A histidine, the middle one of three clustered on a helical stretch, marked the site on the target, a DUF7344 domain-containing protein from Halobacteriales. Hydrophobic side chains lay close by, with acidic and basic residues around them.

Target sequence: MGRNHHEALEPAPDATSTAETDELFAVLSDSNRRFVLSHLAQRETPPALDPLAGALAEWNDDLTREDARIALHHVHLPKLGDAGLVEYDETVRLTDDAADSLDLVEDV

The starting design was a 91-residue minibinder: PSSRAEEIIEKVKERVRELVRKNPNYRAYYGPHESPPYVPGPYIDLYLGGPVTGVIHFLEDKISVHMDNAKPREYEYTDEGVEKIMEFITA

That histidine was target H74. Every structure and binding outcome described here came from computation, and none was measured. Each design was made from, and compared with, the best one so far, called the baseline.

## Design 1: Y47H

Binder Y47, in strand 2, became histidine. The tyrosine had no assignable contacts, because the starting design could not be placed reliably on the target. Predicted binding improved, and Y47H entered the baseline. H47 made no consistent contact with the target, so the contacts did not explain the gain.

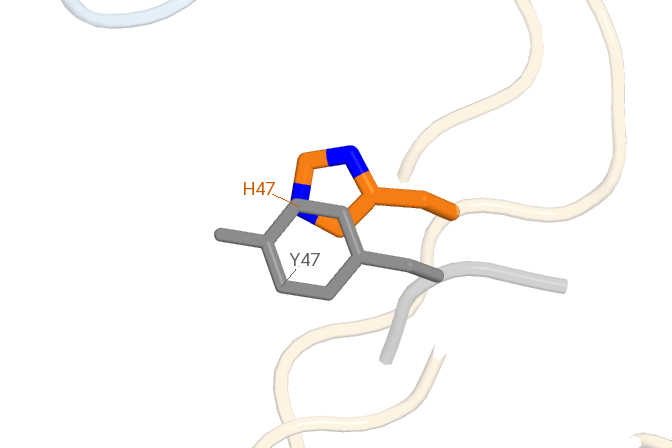
Y47H, with the old side chain gray and the new one orange; target residues, blue in close-ups, were too distant to draw. These views use one predicted model apiece and draw its polar contacts as dashes; the text counts only contacts that most of the models share.

## Design 2: V55H

Binder V55, in strand 3, rested against target H74 and was changed to histidine. Predicted binding was far weaker, and no dependable complex emerged. A larger, polar ring probably fitted poorly where the compact valine had met H74.

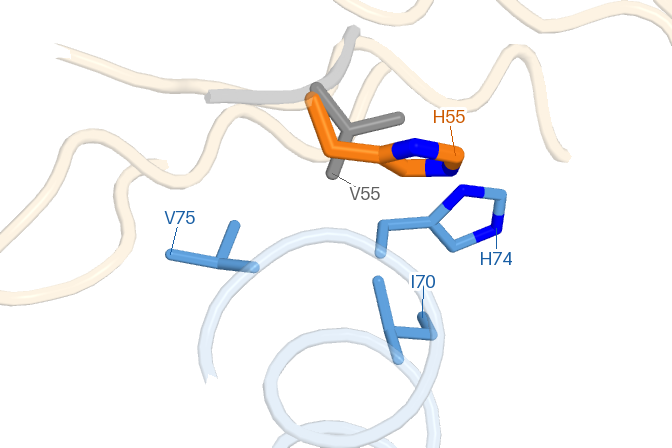
V55H overlaid on the baseline pose, with target I70, H74 and V75.

## Design 3: D68P

Proline replaced binder D68, a loop residue that formed salt bridges with target R33 and K79, lay against V75 and K79, and sat near the like-charged D30. Computed binding went down sharply, leaving the binder's position uncertain. Proline has no charge and restricts the backbone, so it likely cost the salt bridges and may have distorted the loop.

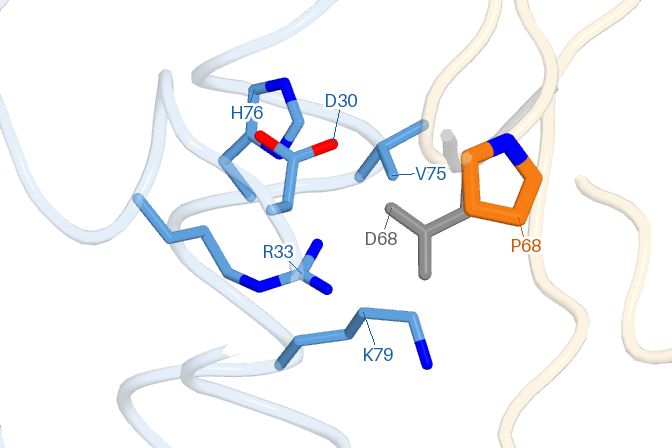
D68P overlaid on the baseline pose, with target D30, R33, V75, H76 and K79.

## Design 4: H66F

In strand 4, binder H66 sat against target D67, I70 and A71. With phenylalanine there, the design underperformed in silico and had no convincing placement. Phenylalanine kept a flat ring but lacked histidine's nitrogens, which may have suited the acidic D67.

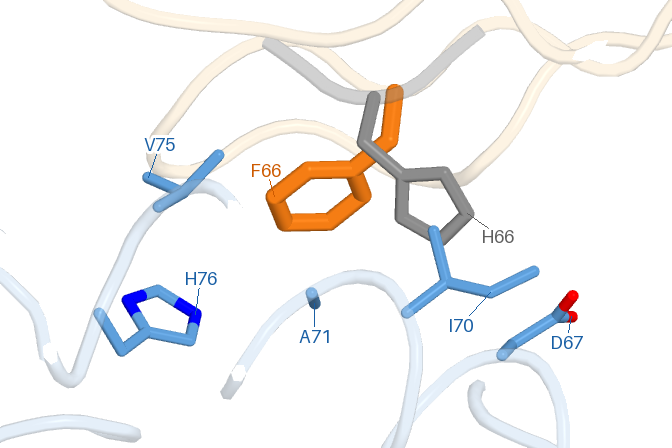
H66F with target D67, I70, A71, V75 and H76.

## Design 5: H33N

Binder H33, a loop residue with no lasting target contact, became asparagine. Predicted binding was reduced, and the complex could not be modelled with confidence. The contacts offered no reason for this loss.

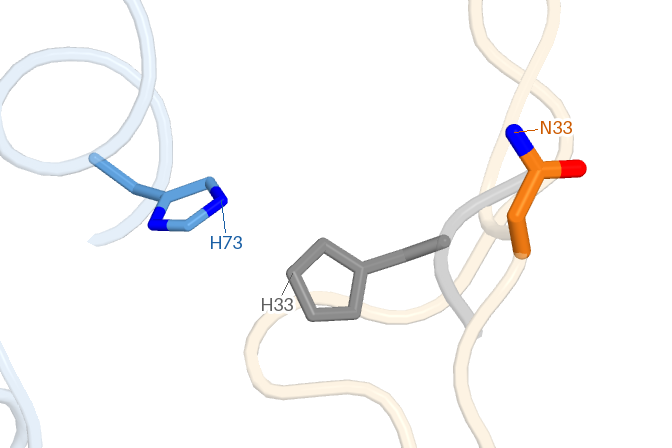
H33N with target H73.

## Design 6: G54F

Binder G54, in strand 3, only grazed target V75 before its mutation to phenylalanine. Predicted binding was much weaker, with no clear docking arrangement. Glycine has no side chain, so the bulky ring may have crowded V75 or disturbed the binder's own sheet.

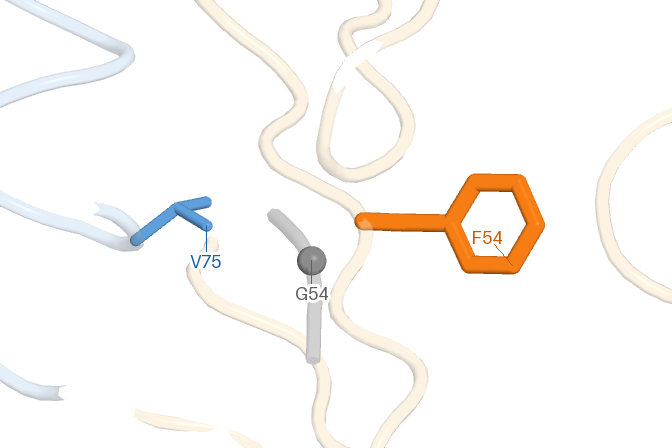
G54F with target V75.

## Design 7: Y38W

Tryptophan replaced binder Y38, which lay in a loop without persistently touching the target. The design underperformed badly in silico and could not be positioned reliably. No lost contact accounted for this, though the larger ring might have reshaped the loop.

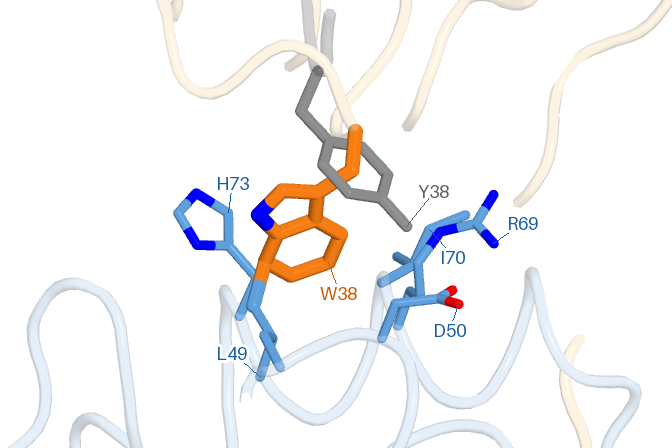
Y38W with target L49, D50, R69, I70 and H73.

## Design 8: Y43E

Binder Y43, in strand 2, leaned on target H74 and was mutated to glutamate. Computed binding fell steeply, and the binding mode became uncertain. Although an acid can pair with histidine, this position seemed to need the broad surface of the tyrosine ring.

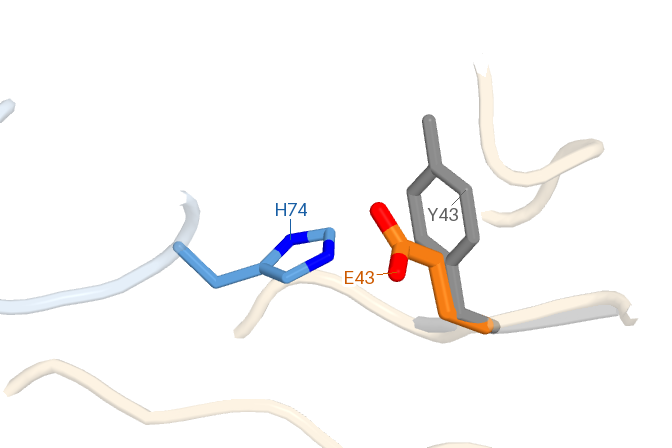
Y43E overlaid on the baseline pose, with target H74.

## Design 9: D68H

Binder D68, the salt-bridge partner of target R33 and K79, was changed to histidine. Predicted binding was greatly reduced, with no trustworthy pose. A mostly neutral histidine, like proline, could not offset those positive charges, which pointed to the missing carboxylate as the shared cause.

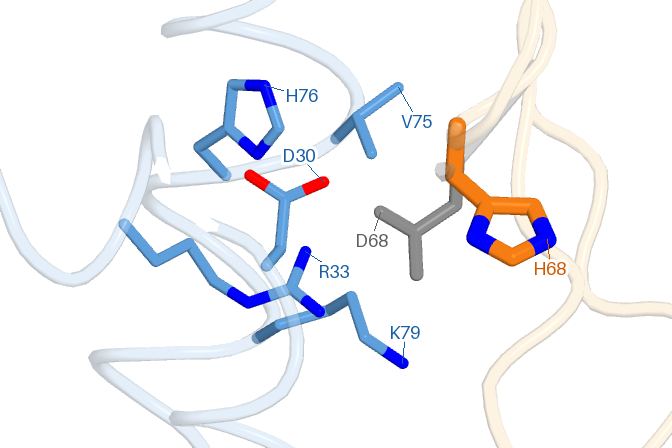
D68H with target D30, R33, V75, H76 and K79.

## Design 10: P72K

Binder P72 nestled against target L63 and D67 from a loop. When it became lysine, predicted binding was weaker and the binder's placement was in doubt. Any attraction to D67 apparently failed to make up for proline's compact shape and stiff backbone.

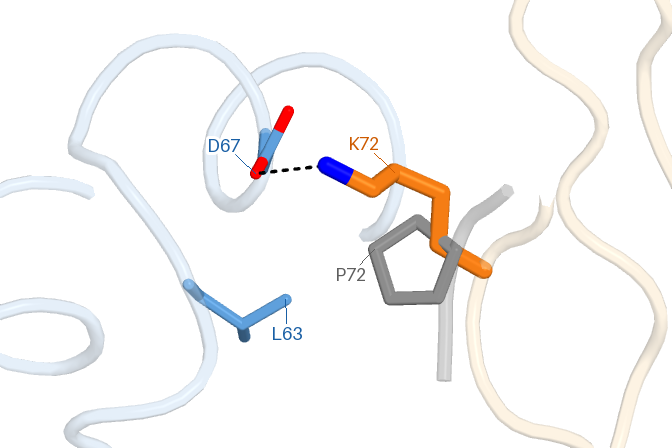
P72K with target L63 and D67.

## Design 11: H66A

Alanine replaced binder H66, whose side chain met target D67, I70 and A71. Computed binding went far down, and no well-defined complex remained. A methyl group was probably too small to cover this patch of helix.

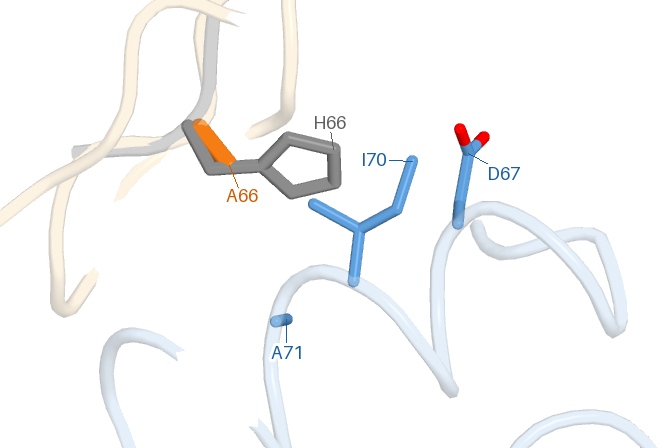
H66A overlaid on the baseline pose, with target D67, I70 and A71.

## Design 12: N69T

Binder N69, a loop residue that brushed target S29, D30 and R33, became threonine. Predicted binding was essentially unchanged, and the mutation was not kept. T69 settled against D30, so trading one small polar side chain for another seemed tolerable here, though the new contact brought no evident benefit.

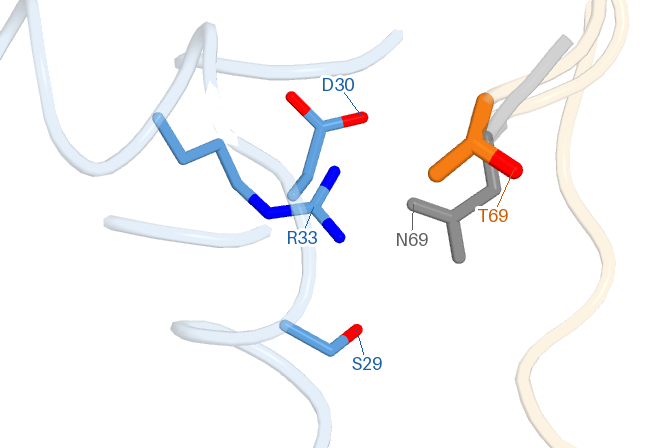
N69T with target S29, D30 and R33.

## Design 13: E7K

Lysine reversed the charge of binder E7, in helix 1, which had no regular contact with the target. Computed binding stayed about level, and the baseline retained E7. K7 also stayed clear of the target, which probably explained the tolerance. Elsewhere, a hydrogen bond from the backbone of binder P51 to target K79 disappeared at no apparent cost.

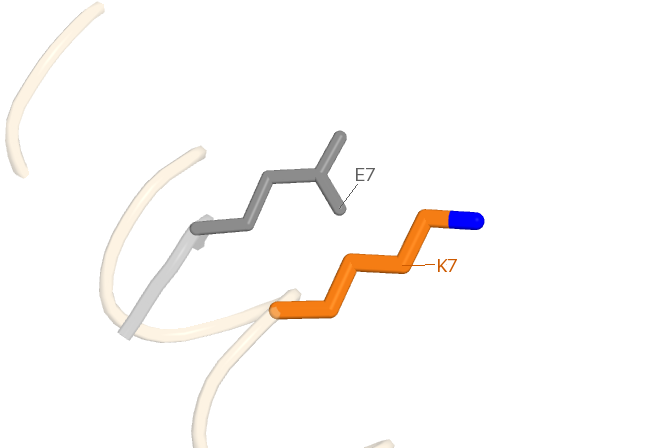
E7K, with no target residue near enough to draw.

## Design 14: D45T

Binder D45, in strand 2, touched target H74 and formed a hydrogen bond with it. Changing it to threonine reduced predicted binding and left the pose unresolved. Threonine's neutral hydroxyl has a shorter reach and was likely a poorer partner for the histidine than the carboxylate.

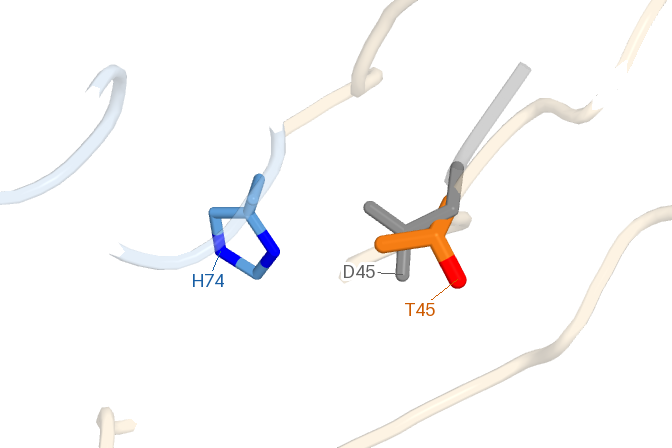
D45T with target H74.

## Design 15: G50R

Arginine replaced binder G50, a loop residue with no sustained target contact. The design outperformed the baseline in silico, and G50R was carried forward alongside Y47H.

R50 found no steady partner itself. However, nearby binder V52 now pressed against target V75 and P78, and its backbone formed a hydrogen bond with K79, while binder D45 lost its packing against H74. Replacing a flexible glycine may have favored a loop shape that presented V52 to the target.

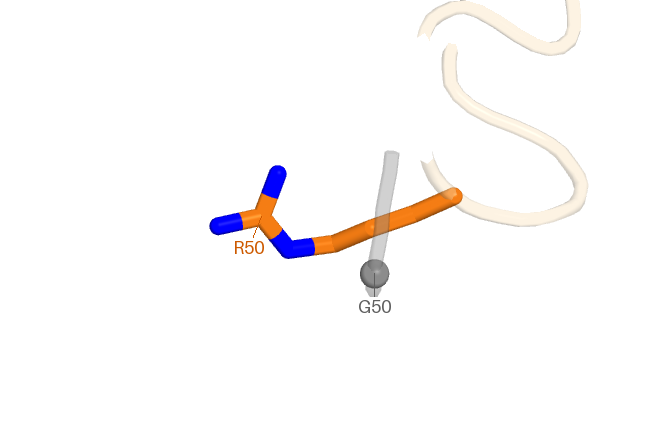
G50R, with no target residue within drawing range.

## Design 16: H57K

Binder H57, in strand 3, lay against target I70 and became lysine. Predicted binding was much stronger, and H57K joined the baseline.

K57 kept the contact with I70 and added a hydrogen bond to target H74. Lysine probably suited both neighbors: its hydrocarbon stem could lie along the isoleucine while its terminal amine reached a ring nitrogen of the histidine.

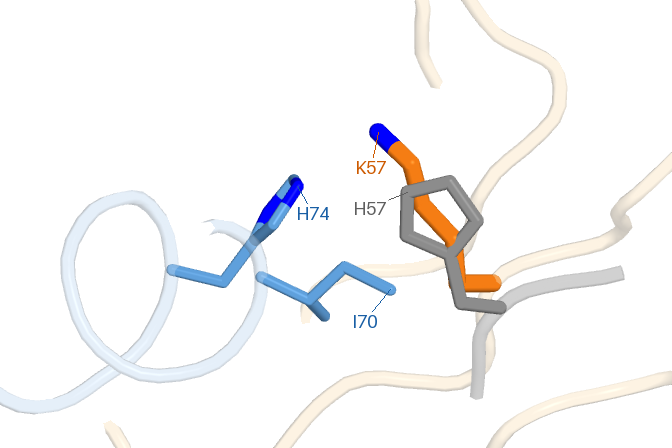
H57K with target I70 and H74.

## Design 17: T53D

Binder T53, in strand 3, had no stable target contact and was mutated to aspartate. Computed binding dropped markedly.

D53 met target K79 and formed a salt bridge with it, but binder V52 lost both its contacts with V75 and P78 and its backbone hydrogen bond to K79. These were the interactions that had appeared with G50R, and the new charge pair seemed a poor exchange for them.

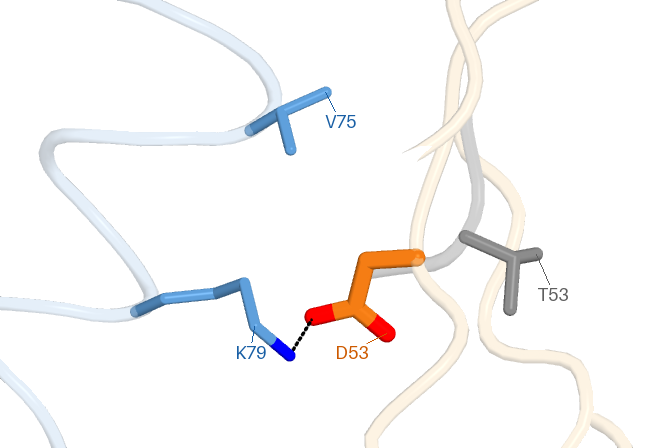
T53D with target V75 and K79.

## Design 18: H66L

Leucine replaced binder H66, which still rested on target D67, I70 and A71. Predicted binding was far weaker, and the binder had no reliable orientation. Phenylalanine had cost less against its baseline than either alanine or leucine, suggesting that a flat ring mattered here and that histidine's polarity helped further.

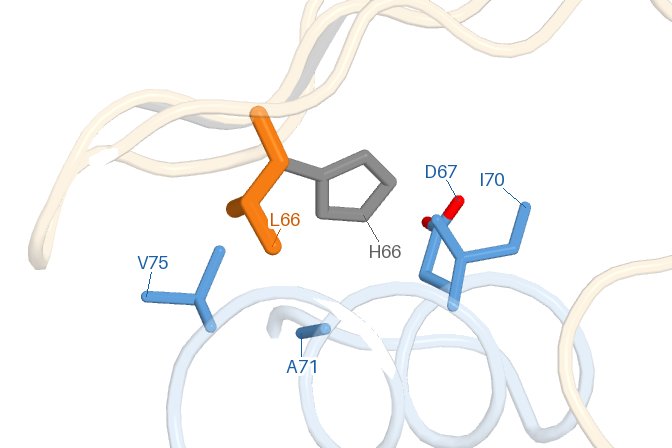
H66L overlaid on the baseline pose, with target D67, I70, A71 and V75.

## What the predictions favored

The best design overall was design 16, Y47H/G50R/H57K. Its predicted binding was far stronger than that of the starting design, and its interface was modelled with confidence.

Final sequence: PSSRAEEIIEKVKERVRELVRKNPNYRAYYGPHESPPYVPGPYIDLHLGRPVTGVIKFLEDKISVHMDNAKPREYEYTDEGVEKIMEFITA

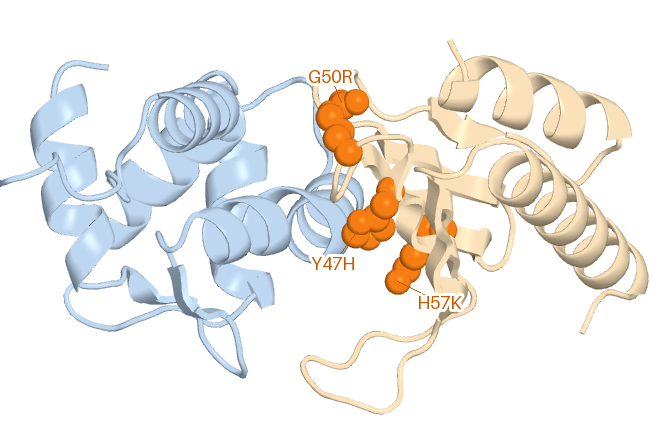
The final complex, with the target pale blue, the binder pale orange and the side chains of Y47H/G50R/H57K as orange spheres.

The predictions favored a binder sheet that surrounded target H74 with an aromatic ring at position 43, a carboxylate at 45, a compact hydrophobic residue at 55 and a lysine at 57 that also lay against target I70. Along the same target helix, they preferred histidine at binder 66, with proline at 72 beside target L63 and D67.

Around target R33 and K79, they favored an acid at binder 68, together with a loop that set binder V52 against target V75 and P78 and offered its backbone to K79. Binder H47 and R50 appeared to help indirectly, even though R50 ended up near the like-charged K79. Salt bridges from binder K62 to target E66 and from binder K71 to target D62 were also present but untested, as were the contacts of binder P37 and V39 with target H73.

The predictions disfavored bulk at binder 54, a polar ring at 55, an acid in place of the ring at 43, nonpolar replacements at 66, and removal of the acid at 45 or 68. They also went against the loop mutations tried at 33 and 38, and against a salt bridge from 53 that came at the expense of the V52 contacts.